The target was the protein annotated as "RNA signal recognition particle 4.5S RNA", or possibly one domain of it: MDKYIDGFLLCVPKANLETYKKMATHAEGIWREHGALDYREGVADDIDGEGFASFSAAAGAREGEVVVFAWILYPSKEARNSINAKVMSDPRLAEMCCEGVFDVKRMCWGGFATLVGN

The starting design was a 93-residue minibinder: GEEEKRQAIIKKVYGRFDVLEFLFRSVKRDFRNNPGLPKEDERYFEEVLGPKYKEIEKEMKKVKEKDIEELEKLLRMAKKVAKDTMELFVKLN

In silico complex, binder last:
């Protein structure tokens, strides 16, 4: 079975980046515990190169925000659905509060079937 | 103390609502983008989960004004609707 990917694109106010990192680190542990194969979050460093579409525009970034690009790798689509159900039901995840850290309504999230790579 | 307990419950309420909002918006997107999904499931989402989500969303605007009993009730509501929305999310994916 092919591995499966959840992808995320979001904006975090610069002032909240340290708090966001703590939240993301806690979330990483929960996803890995429930069976995720990999969990990565990258903060924008060298994006929006000339001649290419803009990551900042795609994310809807505002002044004072940084773009975060993240993904979670799963053993299969079926595993991704099962793992996400367990994670979203985990009381430890709900203990993390996004209020005042970043706007969940502006976050992009979606699943991607593996096209290349195992 | 009592205020510390109240603040701890408020944090749990916000956290559970974050999960619910994420799930609800994801399912809404699924129906918008995939008109071939089962109509019975779409009716359930719109007629059962939708009104419950709207009620919780309204209550979230007043969360800091609520006492412990009101907060615990809101937390139970948010947990239940999140669970039901998650089950639908898994079914559709």
């Amino acid at each position: 079975m092919d591995k499966y990917i959840d992808g995320f694109l979001l904006c975090v106010p610069k002032a909240n980046l340290e708090t966001y990192k703590k939240m993301a680190t806690h979330a990483e542990g929960i996803w890995r515990e429930h069976g995720a194969l990999d969990y990565r979050e990258g903060v924008a460093d060298d994006i929006d190169g000339e001649g290419f579409a803009s990551f900042s525009a795609a994310a809807g970034a505002r002044e004072g925000e940084v773009v975060v690009f993240a993904w979670i790798l799963y053993p299969s689509k079926e595993a991704r659905n099962s793992i996400n159900a367990k994670v979203m039901s985990d009381p430890r995840l709900a203990e993390m509060c996004c209020e005042g850290v970043f706007d969940v309504k502006r976050m992009c999230w979606g699943g991607f079937a593996t096209l290349v790579g195992n | 103390g009592e205020e510390e307990k109240r603040q701890a419950i408020i944090k749990k309420v916000y956290g559970r609502f974050d999960v619910l909002e994420f799930l609800f918006r994801s399912v809404k997107r699924d129906f918008r983008n995939n008109p071939g999904l089962p109509k019975e499931d779409e009716r359930y989402f719109e007629e059962v989960l939708g009104p419950k989500y709207k009620e919780i969303e309204k209550e979230m605007k007043k969360v800091k004004e609520k006492d412990i009993e009101e907060l615990e009730k809101l937390l139970r509501m948010a947990k239940k609707v999140a669970k039901d929305t998650m089950e639908l999310f898994v079914k559709l994916n």

The site on the target combined helical residues (including Ala85, Met88, Ala94, Val104 and Lys105), a loop bearing Cys97, Cys98, Glu99 and Phe102, and a strand carrying Trp109. The binder met it mainly with helix 1, supported by helix 3. All structures and effects on binding described here are computed, so they are presumably sensible estimates, but none was measured. Each mutant was compared with its parent, the best design up to that point.

F89S replaced a phenylalanine in binder helix 3 that rested against the target's Trp109. The modelled interface deteriorated, and the mutant could not be placed with confidence. Serine was probably too short to stand in for the ring.

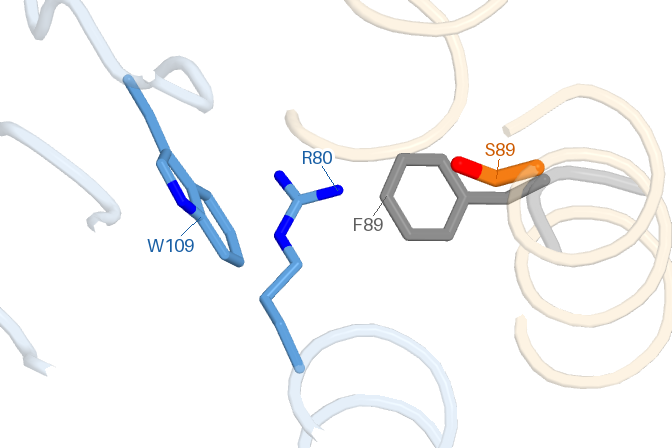
F89S near target Arg80 and Trp109, with the old side chain gray, the new one orange and target residues blue. Dashes in these pictures mark polar contacts in a single prediction; a bond that most other predictions lack is treated as absent in the text.

Y14K changed a helix 1 tyrosine that lay against target Cys97 and Glu99. This mutant modelled worse than the parent and had no reliable pose. Although lysine could in principle pair with Glu99, the loop may prefer a broad aromatic face.

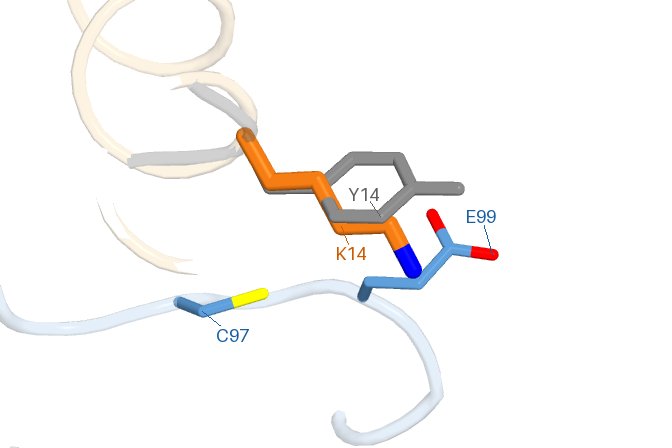
Y14K, laid onto the parent's pose, with target Cys97 and Glu99.

In R25Q, glutamine replaced a helix 1 arginine lying alongside target Lys105. The interface deteriorated in the model, leaving the binder's placement uncertain. Glutamine may have offered too little hydrocarbon to cover the stem of that lysine.

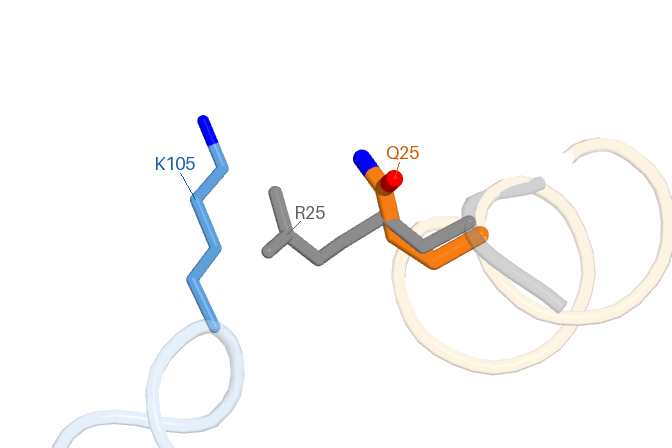
R25Q beside target Lys105.

D18M+R25L altered two helix 1 residues: Asp18, which touched target Cys98 and hydrogen-bonded to its backbone, and Arg25, next to target Lys105. The modelled interface improved greatly, and this mutant became the parent. Met18 settled among the target's Met23, Cys97, Phe102 and Val104, while Leu25 met Val104 and Lys105. Elsewhere, binder Lys64 gained a salt bridge to target Glu99. A flexible, nonpolar methionine plausibly suited that greasy cluster better than a carboxylate, which is costly to strip of water, but this mutant alone could not separate the two swaps.

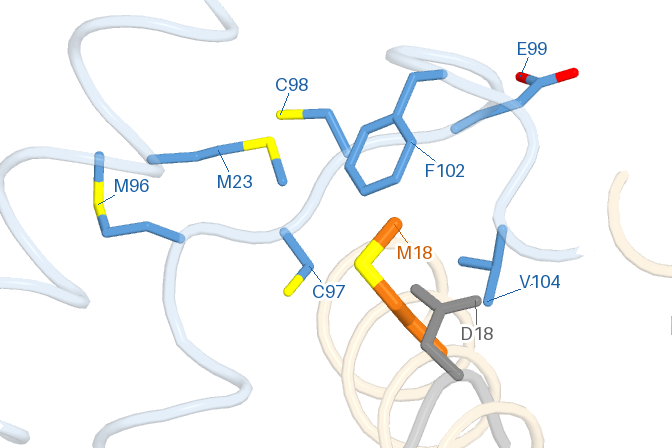
D18M among target Met23, Cys97, Cys98, Phe102 and Val104.

G15F put a large ring on helix 1 where glycine had only grazed target Ala94 and Cys97. The result was a severe deterioration, with no dependable model of the complex. The helix probably passed too close to the target here to leave room for phenylalanine.

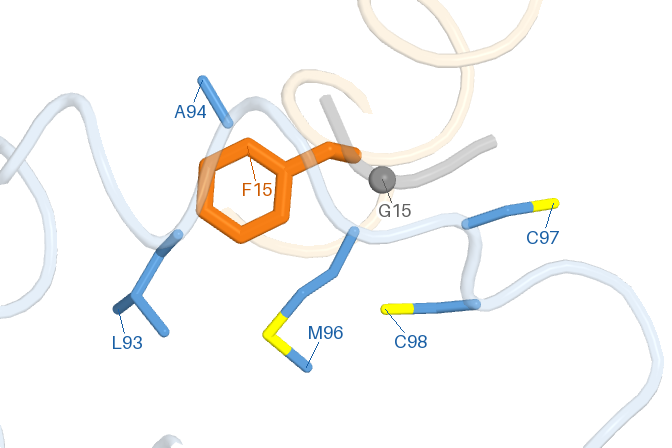
G15F with target Leu93, Ala94, Cys97 and Cys98.

M86N exchanged a helix 3 methionine that lightly brushed target Ala85 and Ser89. The modelled interface improved, and the swap was carried forward. Asn86 hydrogen-bonded to the backbone of Ala85, and binder Tyr14 gained a hydrogen bond to target Glu99. A directed polar contact seems to have been worth more here than a loose nonpolar one.

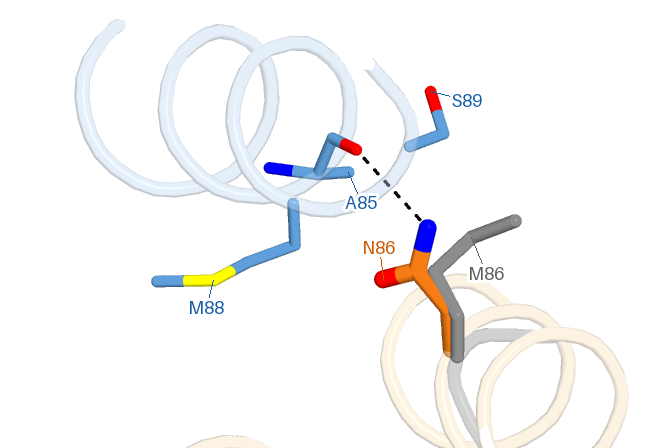
M86N beside target Ala85, Met88 and Ser89.

F22H changed the helix 1 ring that sat against target Met88, Val104 and Met107. Here the modelled interface deteriorated. His22 kept Met88 and reached Trp109 but let go of the other two, and binder Tyr53 lost its hydrogen bond to target Lys105. The more polar ring was probably a poor match for these hydrophobic neighbors.

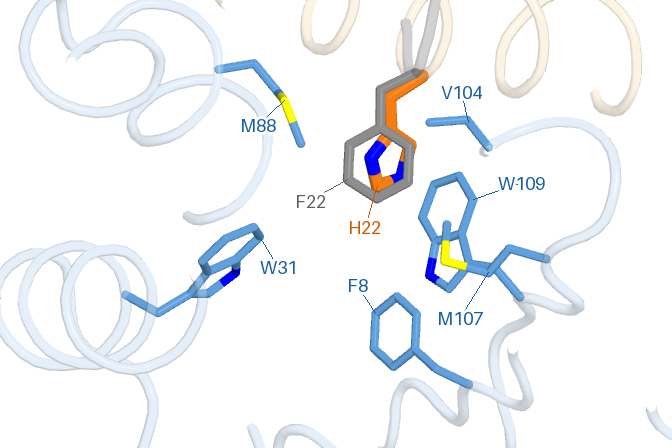
F22H among target Met88, Val104, Met107 and Trp109.

F89K returned to binder Phe89, which in this parent leaned on target Asn81 and Ala85. The swap improved the modelled interface and joined the parent. Lys89 itself only skimmed target Trp109, while binder Glu21 and Arg29 regained packing against Lys105 and Trp109, respectively. Its own contacts do not explain the gain. A long side chain may serve here where serine did not, though the two were tried in different parents.

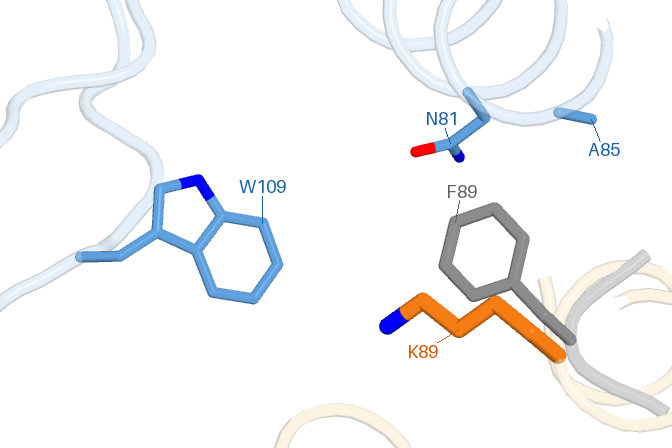
F89K with target Asn81, Ala85 and Trp109.

G50S added a small side chain in binder helix 2, at a position with no lasting target contact. The modelled interface was essentially unchanged, and the parent was retained. Serine made no steady contact either, which likely explains the indifference.

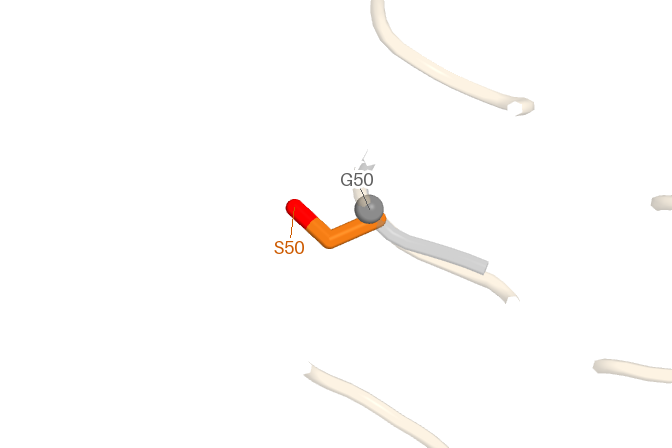
G50S, with no target residue near enough to be drawn.

R29I removed a helix 1 arginine that both lay against target Trp109 and hydrogen-bonded to its backbone. The modelled interface deteriorated sharply. Ile29 held no steady contact with the target, presumably because it is shorter and its side chain cannot donate a hydrogen bond.

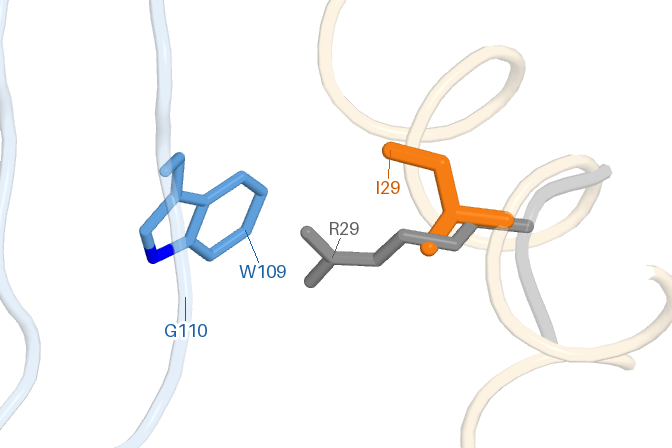
R29I beside target Trp109 and Gly110.

E21W replaced a helix 1 glutamate that touched target Val104 and Lys105 and sat near the like charge of Asp103. A large deterioration followed in the model. Trp21 still touched Val104 and Lys105, but binder Met18 lost target Met23 and Phe102, and the salt bridge from binder Glu57 to Lys105 disappeared. The bulky indole may have displaced its neighbors, outweighing any relief of charge repulsion.

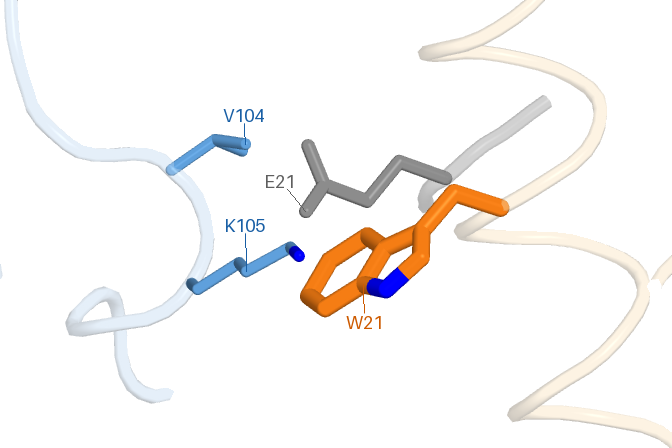
E21W beside target Val104 and Lys105.

L25Q+R29L changed binder Leu25, which rested on target Lys105, along with Arg29, the partner of target Trp109. Together the swaps made the modelled interface much worse. Each new side chain only grazed the old partner. Both packing and a backbone hydrogen bond were lost, so either swap could have contributed.

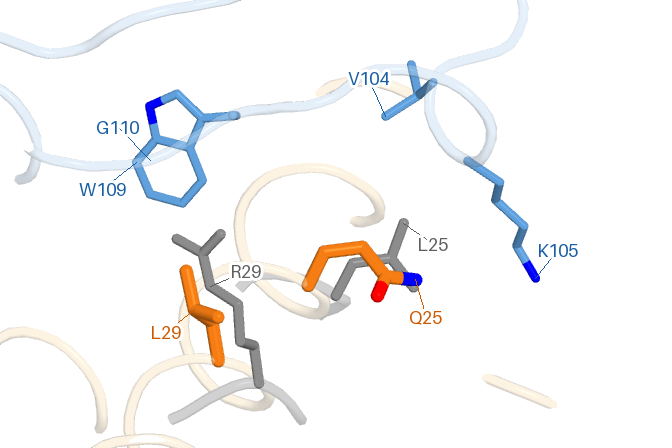
L25Q+R29L with target Val104, Lys105, Trp109 and Gly110.

F22D+L25V replaced binder Phe22, then nestled among target Met88, Val104, Met107 and Trp109, and shortened Leu25 beside target Lys105. The modelled interface deteriorated badly, and no trustworthy pose emerged. Burying a charge in a hydrophobic patch is a likely cause, although the valine was not tested separately.

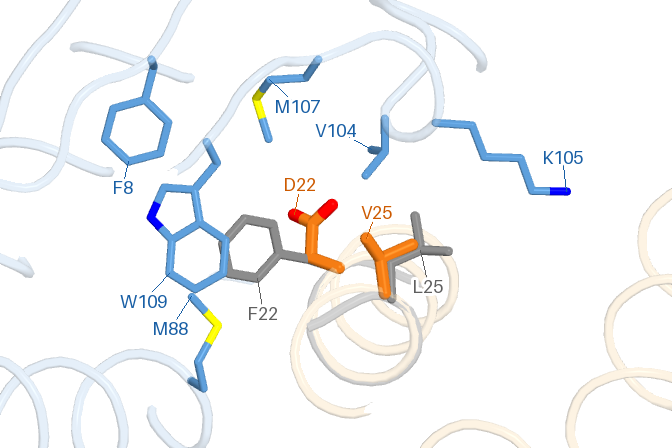
F22D+L25V, laid onto the parent's pose, with target Met88, Val104, Lys105, Met107 and Trp109.

R29L, on its own, put leucine in place of the arginine bonded to the backbone of target Trp109. Again the deterioration in the model was large. Leu29 found no stable contact, suggesting that this swap could have sufficed to spoil the earlier L25Q+R29L mutant.

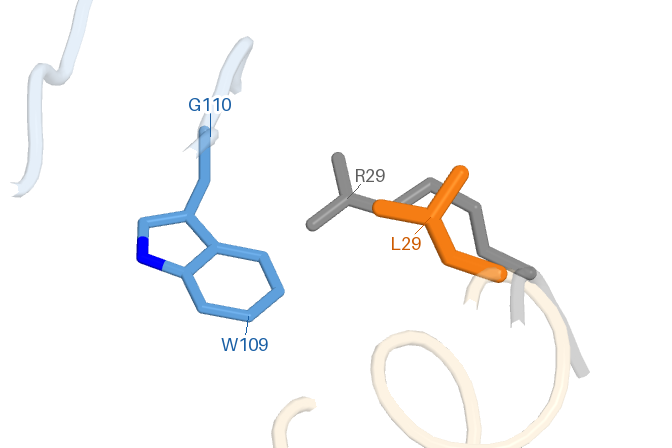
R29L beside target Trp109 and Gly110.

R29W set a large aromatic ring where the same arginine met target Trp109. The modelled interface deteriorated steeply, and Trp29 kept no regular contact with the target. Size alone apparently could not replace arginine's flexible reach and hydrogen-bonding tip.

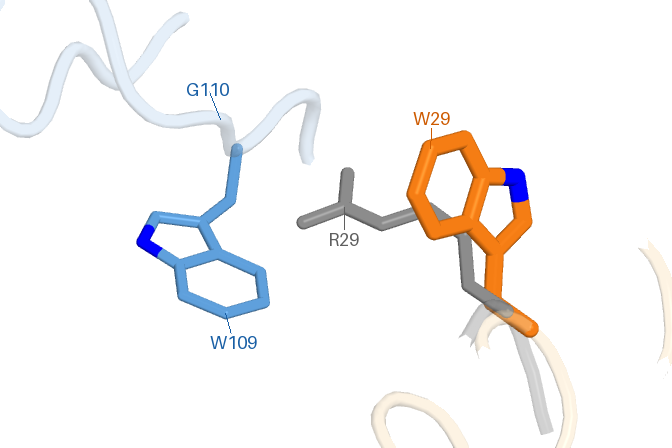
R29W beside target Trp109 and Gly110.

F22V traded the binder ring touching target Met88, Val104, Met107 and Trp109 for a small branched side chain. The modelled interface held about level, and the parent kept Phe22. Of those partners, Val22 retained only Trp109, so the contacts do not explain the tolerance. Set beside histidine and aspartate, it suggests that being nonpolar mattered more here than being aromatic.

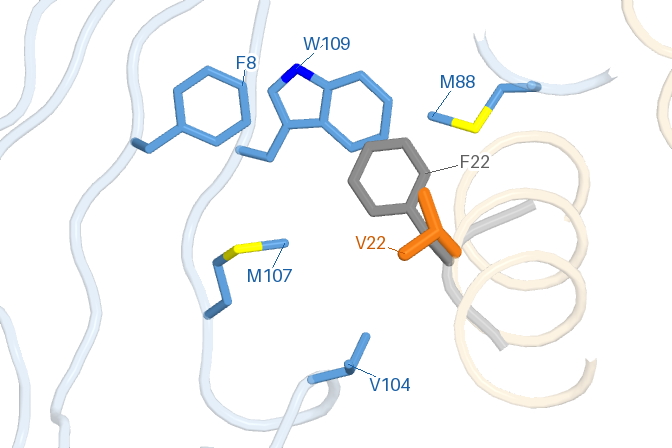
F22V among target Phe8, Met88, Val104, Met107 and Trp109.

L25R restored the starting arginine where binder Leu25 lay against target Lys105. Little changed in the quality of the modelled interface, and leucine stayed. Arg25 also lay along Lys105, though binder Glu57 lost its salt bridge to that residue. Arginine's long stem can probably do leucine's job, which points to D18M as the main source of the gain from D18M+R25L.

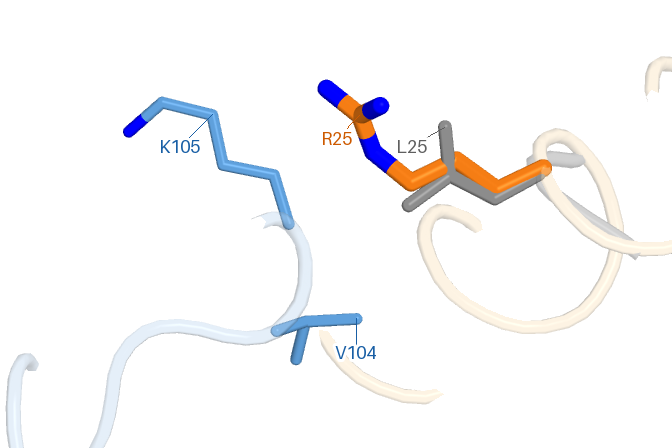
L25R beside target Val104 and Lys105.

The best design overall carried D18M+R25L+M86N+F89K, and its confidently predicted interface was far better than that of the start: GEEEKRQAIIKKVYGRFMVLEFLFLSVKRDFRNNPGLPKEDERYFEEVLGPKYKEIEKEMKKVKEKDIEELEKLLRMAKKVAKDTNELKVKLN

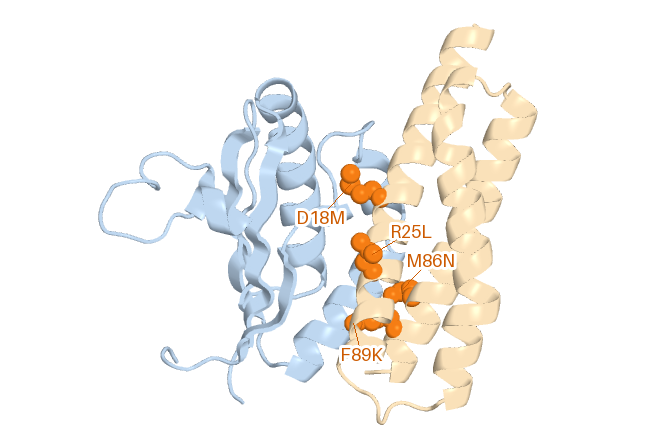
The whole final complex, with the target pale blue, the binder pale orange and the side chains that differ from the start as orange spheres.

The predictions favor a binder whose helix 1 carries most of the interface. Position 18 appears to want a flexible hydrophobic side chain that reaches target Met23, Cys97 and Phe102, and position 29 an arginine that hydrogen-bonds to the backbone of target Trp109. Between them, position 22 favors a nonpolar residue, whether phenylalanine or valine, and position 25 accepts leucine or arginine along target Lys105. On helix 3, the predictions prefer asparagine at 86, bonded to the backbone of target Ala85, and lysine at 89. Helix 2 supplies salt bridges from Glu57 and Lys64 to target Lys105 and Glu99, though neither binder position was varied.

The predictions argue against bulk in place of binder Gly15 or Glu21, polar or charged residues at 22, and hydrophobic replacements for Arg29. They also disfavor lysine in place of Tyr14, glutamine at 25 and serine at 89.